# Side-chain changes in an antibody Fv against a DUF2642 protein

The target is a DUF2642 domain-containing protein from Beijerinckiaceae.

Target sequence (residues cited without a prefix): MSDKDAVMKGLLEKLVSKAKNAHRDTKITTIAGATQIISGHSVQDQEIDIGEVSISWTDGTRTFLIPYSSIDHILMV

Starting Fv (heavy chain H: and light chain L:, each numbered sequentially): VH: QVQLVQSGAEVKKPGASVKVSCKAFGYTFTDHPMHWVRQAPGQGLEWVGWIDPENGDTRYAQKFQGRVTMTRDTSISTAYMELSRLRSDDTAVYYCAREFPEEEEEEYSWGQGTMVTVSS VL: DIQMTQSPSSVSASVGDRVTIACQASQYVIMQLNWYQQRPGKAPQLLIYAADSLLSGVPSRFSGSGSGTDFTLTINSLQPEDFATYYCQQNWKTPLTFGGGTKLEIK

Computed backbone of the complex, before any changes:
């Protein structure tokens, strides 16, 4: 795990936690411009895993995995 | 000012059911999940479950599955928790609570609590 | 289910003291850890959310720290009004679970 990965991991942990408490979504935008949403509204388990080098979760049908090196920015929306 | 106002204390016999109400004021009721938490006398806090008031989706703690039903009436901004087949260890204060919607909001509002006493 | 182990179960301290309360989760909960204060006869009140974020209006003598499984609540310069029971609570996975509580007695 690089120093940049450790920083992104910490930022995600904080932002995802605050977004869920505020009932707001986390939006992850990749360097290629794709966007993905972690719901802040769902009462269902999303199995969010903020790992050493990537974040993954599910919406019940699909599993998402985004390496930190692919992330351009993150927002609470 | 966010406020949750619960129905009054109940005394029940074992085997009966109880339905506790929680009326919401001061915010958009459908924008926030509503939790139900109980506290037996002299004991800690226990999560019962929650409801999304927008669509009625619920999730319950396993120990209450099959005995609890959470509903809401969005026209009067009111959440309900019904617990059936009551037994003496269901004696507790039952709270409704909502999560706050914004990082800068000052409170995570709890109702005043509803004492439910189950005795033979 | 994620078990929350809170220690100590009670503590007696003097006004002006620093008190630290520990909370350990049986599974990783990232920073989805809340701290509540409950005064006798009252509903619980949120103090800290997201492990370290102080709710507006809560005195700055309260602070939280931790991530993952190990969390602490610290009260600096204890005041008489801090006599209460404190609960941690994870809100990462259902069922949402609380620690057993820490009763703070001021002496």
């Amino acid at each position: 795990m690089s120093d940049k990965d450790a920083v992104m991991k910490g930022l995600l942990e904080k932002l995802v936690s605050k977004a869920k408490n505020a009932h707001r979504d986390t939006k992850i935008t990749t360097i290629a411009g794709a966007t993905q949403i972690i719901s802040g509204h769902s009462v269902q388990d999303q199995e969010i895993d903020i790992g050493e080098v990537s974040i993954s979760w599910t919406d019940g049908t699909r599993t998402f995995l985004i390496p930190y090196s692919s992330i351009d920015h993150i927002l609470m929306v | 000012q966010v406020q949750l106002v619960q129905s009054g204390a109940e005394v029940k016999k074992p085997g009966a059911s109880v339905k506790v109400s929680c009326k919401a004021f001061g915010y958009t009721f459908t924008d926030h999940p509503m939790h139900w938490v109980r506290q037996a006398p002299g004991q800690g806090l226990e999560w019962v479950g929650w409801i999304d008031p927008e669509n009625g989706d619920t999730r319950y703690a396993q120990k209450f599955q099959g005995r609890v039903t959470m509903t809401r009436d969005t026209s009067i901004s009111t959440a309900y928790m019904e617990l059936s087949r009551l037994r003496s260890d269901d004696t507790a204060v039952y709270y409704c609570a909502r999560e706050f919607p914004e990082e800068e909001e000052e409170e995570y509002s709890w109702g005043q609590g509803t004492m439910v006493t189950v005795s033979s | 289910d994620i078990q929350m182990t809170q220690s100590p179960s009670s503590v007696s301290a003097s006004v002006g003291d620093r008190v630290t309360i520990a909370c350990q989760a049986s599974q990783y909960v990232i920073m989805q850890l809340n701290w509540y204060q409950q005064r006798p006869g009252k509903a619980p009140q949120l103090l800290i959310y997201a492990a370290d974020s102080l709710l507006s209006g809560v005195p700055s003598r309260f602070s939280g720290s931790g991530s993952g499984t190990d969390f602490t609540l610290t009260i600096n310069s204890l005041q008489p009004e801090d006599f209460a029971t404190y609960y941690c609570q994870q809100n990462w996975k259902t069922p949402l679970t609380f620690g057993g509580g820490t009763k703070l007695e001021i002496k």

Every structure and binding outcome described here is computed, and none comes from measurement.

## The CDR-L3 edge near Val43

The first variant, L:Thr94Val in CDR-L3, is predicted to be neutral. Threonine only grazes the target's Val43, and the similarly sized valine makes no lasting contact, so the hydroxyl appears to contribute little. The starting Fv remains the working design, the best so far and the reference for each new change.

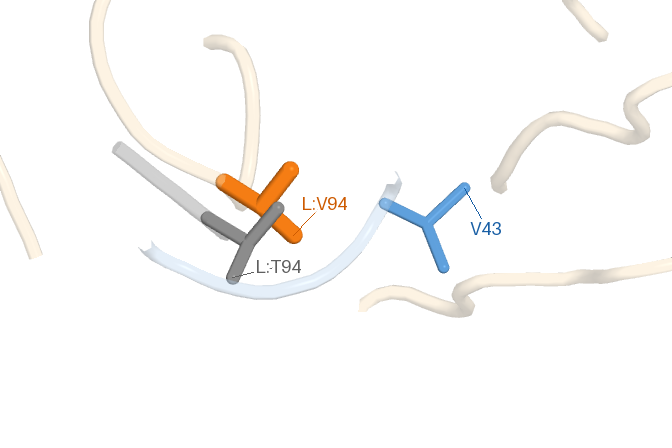
L:Thr94Val is shown beside Val43, with the old side chain in gray, the new one in orange and the target in blue. In every panel, a dashed line is a polar contact in that particular model; the text follows the consensus of the predictions, so the two can differ.

## The heavy-chain loops around His23

H:His32Tyr in CDR-H1 leaves computed binding about where it was. Tyrosine rests against His23, a target loop residue that the original histidine only brushes. The fuller contact brings no evident reward, and the change is not kept.

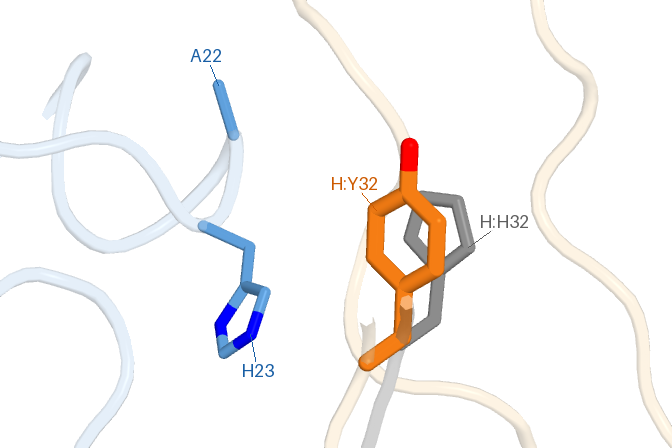
H:His32Tyr is shown with target residues Ala22 and His23.

In CDR-H3, H:Glu102Gly is neither favored nor disfavored by the calculation. The salt bridge to Arg24 disappears, and glycine lies only lightly against Asn21 and Ala22. Neighboring H:Pro101, however, now meets Ala22 and forms a main-chain hydrogen bond with it, which may offset the loss. Glutamate stays.

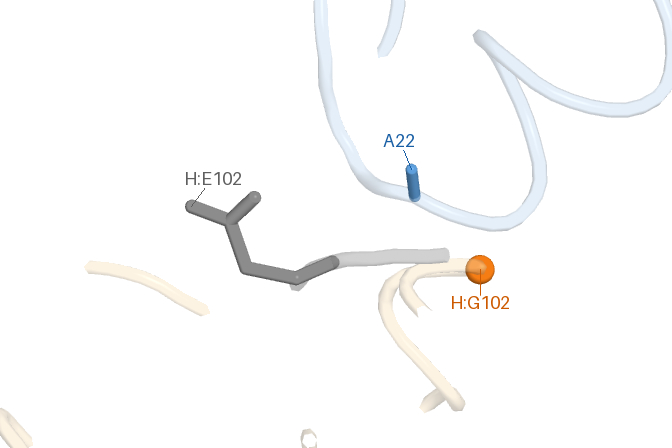
H:Glu102Gly is shown near Ala22, with the old binder superimposed on the new pose.

The CDR-H1 variant H:Asp31Pro is predicted to bind about as well as the working design. A backbone hydrogen bond to His23 gives way to glancing contacts with His23 and His41, while H:Phe100 gains contact with Ala22. The bond seems either minor or compensated, and aspartate is retained.

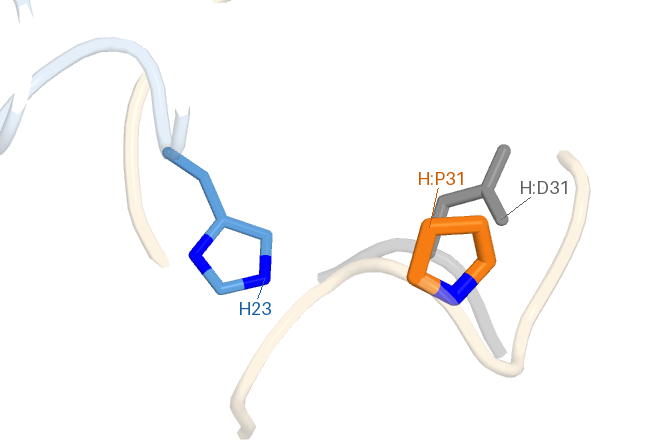
H:Asp31Pro is shown beside target His23.

## The helix and strand face, and the CDR-H2 flank

L:Trp92Ile in CDR-L3 makes no appreciable difference to predicted binding. Tryptophan lies against Lys20 on the target helix and Ile48 on a strand, whereas isoleucine makes no consistent contact. L:Ile30 picks up contact with Ile48, perhaps covering for the missing ring. The working design is unchanged.

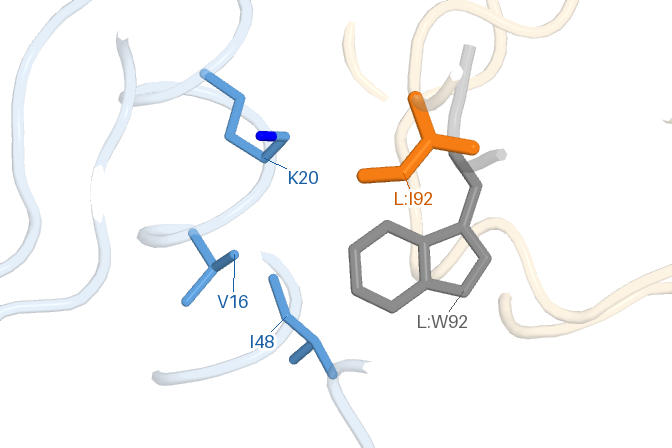
L:Trp92Ile is shown with target Val16, Lys20 and Ile48.

With H:Thr58Arg in CDR-H2, computed binding holds level. Threonine is just within reach of Gln44, and the longer, charged arginine finds no regular partner. A contact appears elsewhere, between H:Glu99 and His23, without apparent benefit, and the change is set aside.

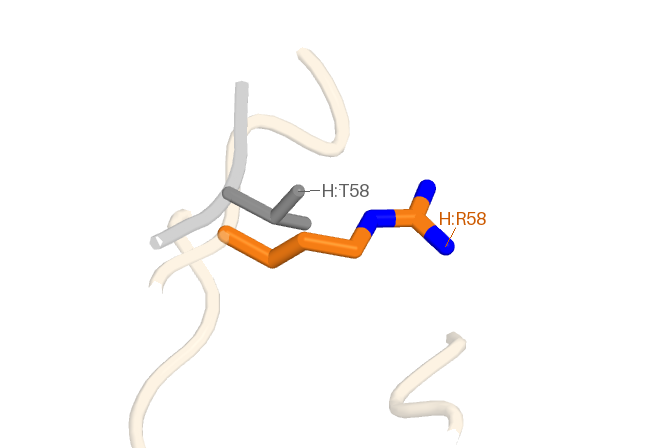
H:Thr58Arg is shown with no target residue near enough to be drawn.

L:Ile30Asn in CDR-L1 is predicted to be neutral. The side chain trades nonpolar contact with Ile50 for contact with Glu13 and a hydrogen bond to that residue's backbone. Asp45 gains a salt bridge from H:Arg59 and a hydrogen bond from L:Thr94, while L:Tyr28 loses its bond to Lys9. These shifts appear to cancel, and isoleucine stays.

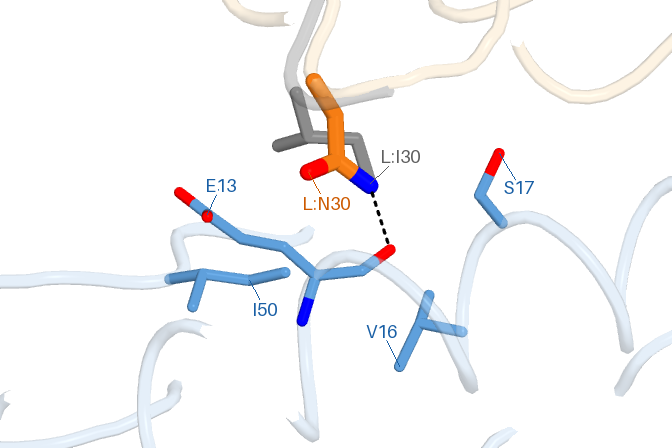
L:Ile30Asn is shown among target Glu13, Val16, Ser17 and Ile50.

The framework change L:Tyr49His leaves predicted binding essentially the same. Tyrosine leans on Asn21, whereas histidine forms a hydrogen bond with it. A new polar bond must repay the cost of displacing water, which may explain the even exchange. Tyrosine is retained.

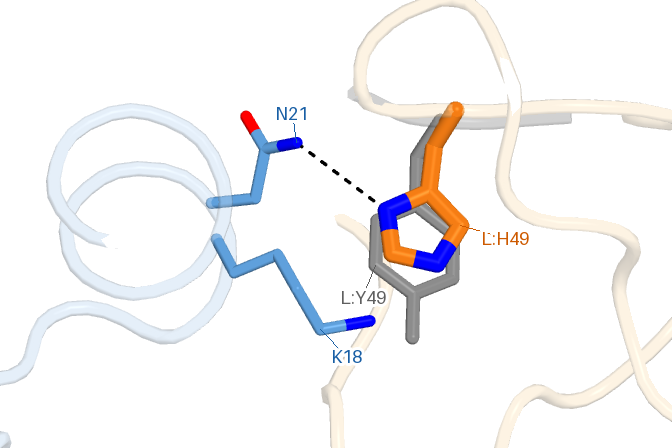
L:Tyr49His is shown with target Lys18 and Asn21.

The calculation is indifferent to H:Trp50Thr in CDR-H2. The large indole sits against Val43, which the small threonine hardly reaches. This hydrophobic contact therefore seems to carry little of the interface. The starting Fv is still the working design.

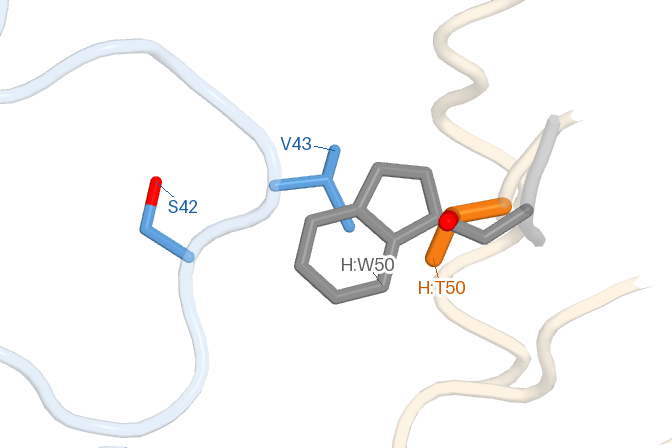
H:Trp50Thr is shown beside target Ser42 and Val43.

## The light chain beside Ile48

L:Trp92Tyr in CDR-L3 is predicted to bind better. In place of tryptophan's contacts with Lys20 and Ile48, tyrosine forms a hydrogen bond to the Ile48 backbone. An exposed strand backbone offers a polar partner in a fixed position, which plausibly suits a hydroxyl held out on a rigid ring. The gain comes despite the loss of hydrogen bonds from L:Tyr28 to Lys9 and from L:Gln32 to Asn21. This variant becomes the working design.

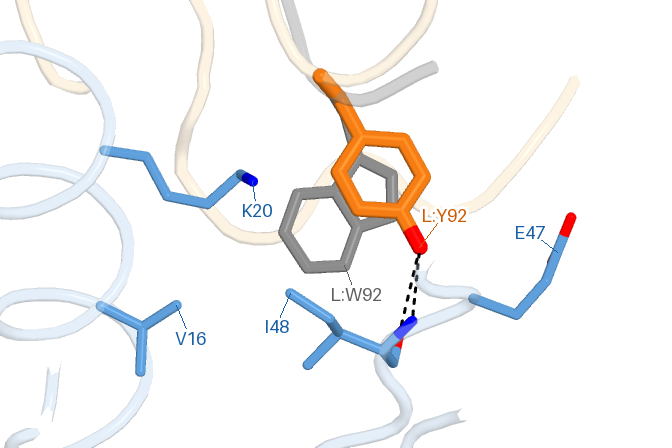
L:Trp92Tyr is shown with target Val16, Lys20, Glu47 and Ile48.

With L:Ile30Leu in CDR-L1, predicted binding is weaker. In the working design, isoleucine now touches both Glu13 and Ile48, spanning helix and strand. Leucine meets Ile50 instead, and L:Tyr28 settles against Glu13. Since the two side chains are equal in size and similarly hydrophobic, the position of the branch probably matters. Isoleucine is kept.

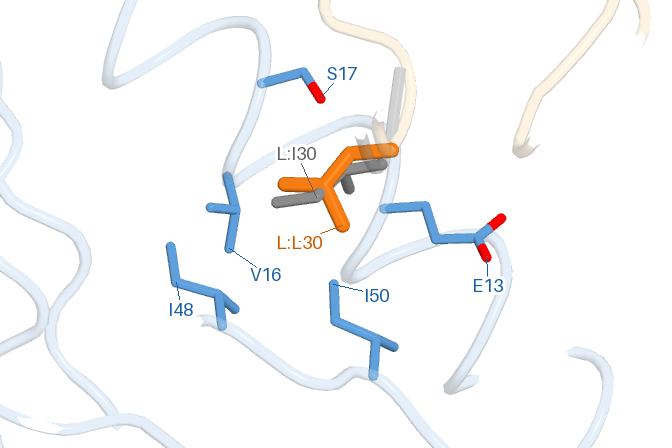
L:Ile30Leu is shown among target Glu13, Val16, Ser17, Ile48 and Ile50.

## The neighbors of His23

H:Pro33Gln in CDR-H1 is favored by the calculation. Its own contact diminishes, since proline rests on His23 and glutamine only skims it. Elsewhere, H:Glu99 gains a hydrogen bond to His23 and L:Gln32 recovers its bond to Asn21, while H:Trp50 loses contact with Val43. The benefit may be indirect, with removal of the proline ring letting nearby groups settle differently. The change joins L:Trp92Tyr in the working design.

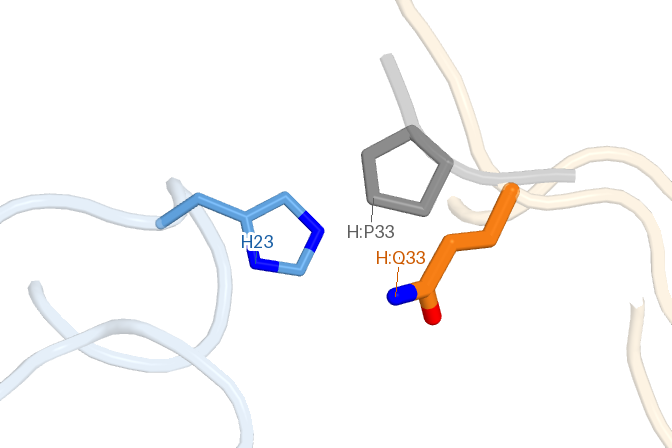
H:Pro33Gln is shown next to target His23.

H:Glu99Gln in CDR-H3 is predicted to be deleterious. Both side chains touch His23 and hydrogen-bond to it, and the variant even adds contact between H:Glu102 and Ala22 and a salt bridge between H:Glu103 and Lys18. The contacts do not explain the result, although loss of the negative charge may play a part. Glutamate remains.

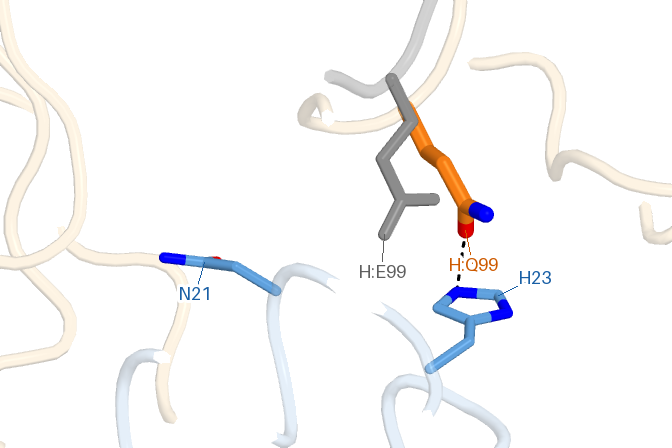
H:Glu99Gln is shown with target Asn21 and His23.

## Where the strand meets the helix

For L:Tyr92Phe, computed binding goes down. Phenylalanine lies against Ile48 but lacks the hydroxyl to bond with its backbone. The L:Gln32 bond to Asn21 and a salt bridge from L:Lys93 to Glu47 also vanish, though H:Trp50 regains Val43. Together with the near equivalence of tryptophan and isoleucine here, this suggests that tyrosine's advantage lies in its hydroxyl more than its bulk. Tyrosine is carried forward.

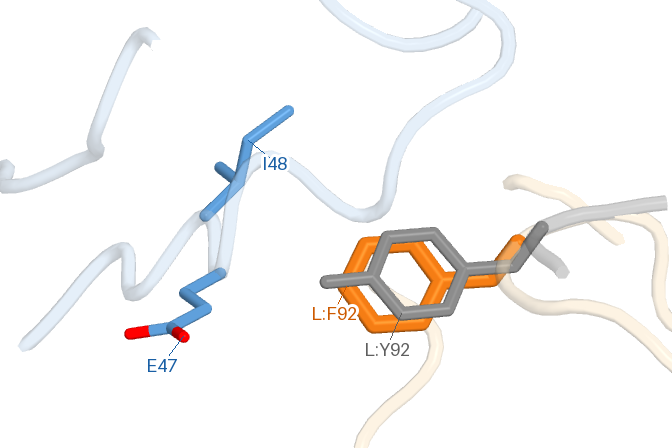
L:Tyr92Phe is shown beside target Glu47 and Ile48.

L:Ile30Lys is predicted to bind far worse. Isoleucine contacts Glu13 and Ile48, but the lysine variant cannot be placed reliably on the target, so its contacts are unknown. A long, charged side chain may be hard to accommodate at a site that tolerated the compact, neutral asparagine in an earlier background and disfavors even leucine. The change is dropped.

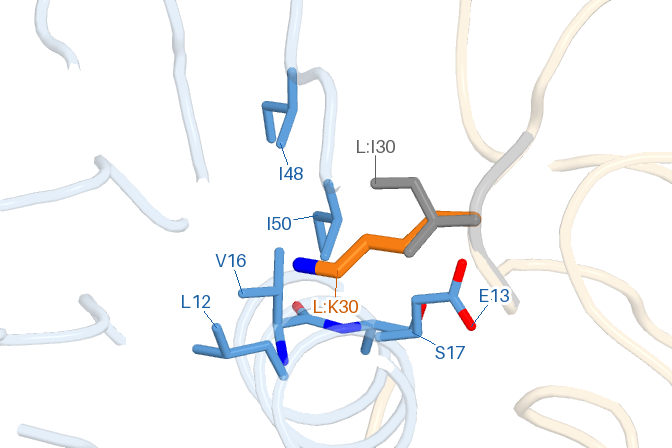
L:Ile30Lys is superimposed on the earlier design's pose, among target Leu12, Glu13, Val16, Ser17, Ile48 and Ile50.

## CDR-H3 at the end of the helix

With H:Pro101Asn, predicted binding is much stronger. Proline has no persistent contact with the target, whereas asparagine fits against Ala22 and His23 and hydrogen-bonds to His23. Its neighbors engage as well: the H:Phe100 backbone bonds to His23, and H:Glu102 lies against Asn21, forming a hydrogen bond between the two main chains.

Proline restricts backbone geometry, so its replacement may let the loop follow the end of the helix while also supplying a polar side chain. This variant does not separate the two effects. The hydrogen bonds from H:Glu99 to His23 and from L:Asn91 to Asn21 are lost, apparently at an affordable cost. The change enters the working design.

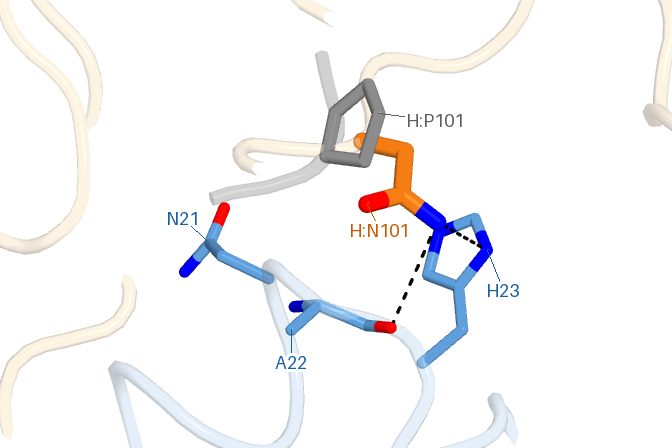
H:Pro101Asn is shown with target Asn21, Ala22 and His23.

## CDR-L1 around Glu13

L:Tyr28Phe is strongly disfavored by the calculation. Tyrosine hydrogen-bonds to Glu13 and rests against Ile48, while phenylalanine makes only marginal contact with Glu13, Ile48 and Ile50. The hydroxyl probably both satisfies the glutamate and holds the ring in place against the strand. The working design keeps tyrosine.

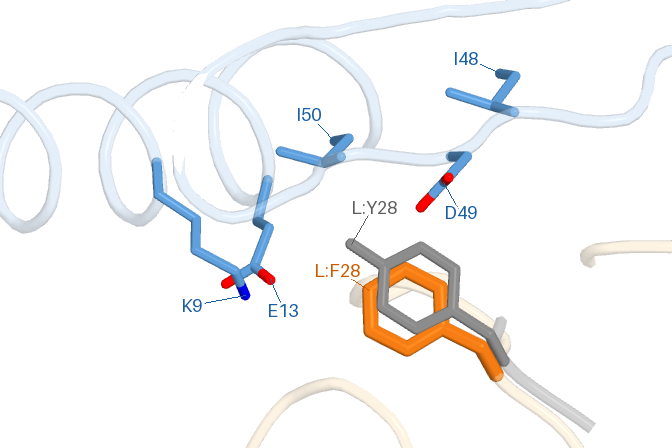
L:Tyr28Phe is shown among target Lys9, Glu13, Ile48, Asp49 and Ile50.

With L:Met31Leu, computed binding goes down sharply. Leucine preserves methionine's contacts with Glu13 and Lys14 and the backbone hydrogen bond to Ser17, and adds packing against Ser17, so the local contacts do not account for the drop. Farther away, L:Ile30 shifts from Ile50 to Glu13, and L:Tyr49 and L:Ser53 lose their hydrogen bonds to Lys18, although H:Glu99 and L:Asn91 regain theirs to His23 and Asn21. Branched leucine may seat the light chain less well on the helix than flexible methionine does. Methionine stays.

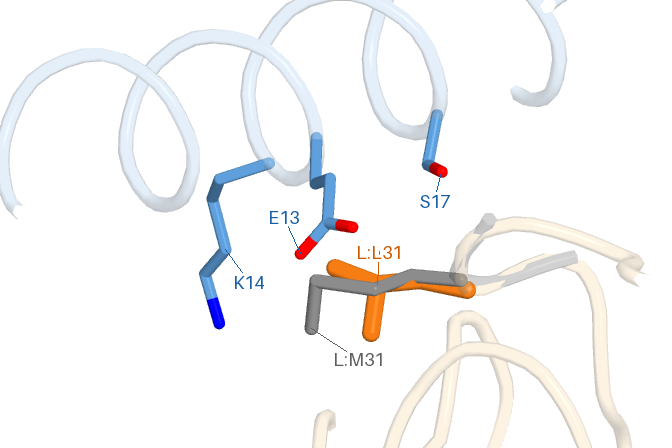
L:Met31Leu is shown with target Glu13, Lys14 and Ser17.

## The interface as a whole

The best design of the series is H:Pro33Gln/H:Pro101Asn/L:Trp92Tyr, which is predicted to bind far better than the starting Fv and has a confidently modelled interface.

Final sequence: VH: QVQLVQSGAEVKKPGASVKVSCKAFGYTFTDHQMHWVRQAPGQGLEWVGWIDPENGDTRYAQKFQGRVTMTRDTSISTAYMELSRLRSDDTAVYYCAREFNEEEEEEYSWGQGTMVTVSS VL: DIQMTQSPSSVSASVGDRVTIACQASQYVIMQLNWYQQRPGKAPQLLIYAADSLLSGVPSRFSGSGSGTDFTLTINSLQPEDFATYYCQQNYKTPLTFGGGTKLEIK

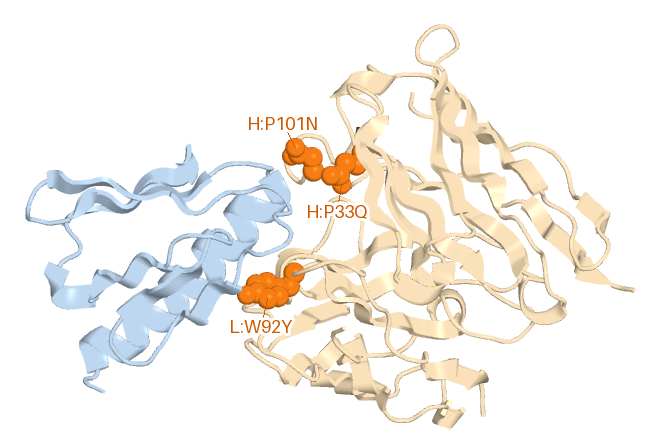
The final complex is shown with the target in pale blue, the binder in pale orange and the side chains that differ from the start as orange spheres.

The predictions favor a binder that covers the target's helix and adjacent strand with its light chain and follows Asn21 to Arg24 with CDR-H3. In the heavy chain, they prefer the amides H:Asn101 and H:Gln33 to proline, the former bonding directly to His23 and the latter probably acting indirectly. They also prefer the acid H:Glu99 to its amide. In the final model, H:Glu102 and H:Glu103 pair with the target's Lys18 and Arg24.

In the light chain, the predictions favor hydroxyl-bearing rings at L:Tyr28 and L:Tyr92, directed at Glu13 and the Ile48 backbone, along with a compact L:Ile30 and an unbranched L:Met31. Modelled polar contacts surround them, including L:Gln32 with Asn21, L:Asp52 with Lys14 and L:Lys93 with Glu47, though no variant tests these directly.

The changes to avoid, by the same predictions, are phenylalanine in place of L:Tyr28 or L:Tyr92, leucine in place of L:Ile30 or L:Met31, lysine in place of L:Ile30, and glutamine in place of H:Glu99. Changes near Val43 and Gln44 make little difference. Computed binding to this target appears to depend more on well-placed hydrogen bonds and side-chain shape than on bulk, so even a chemically conservative change can be costly.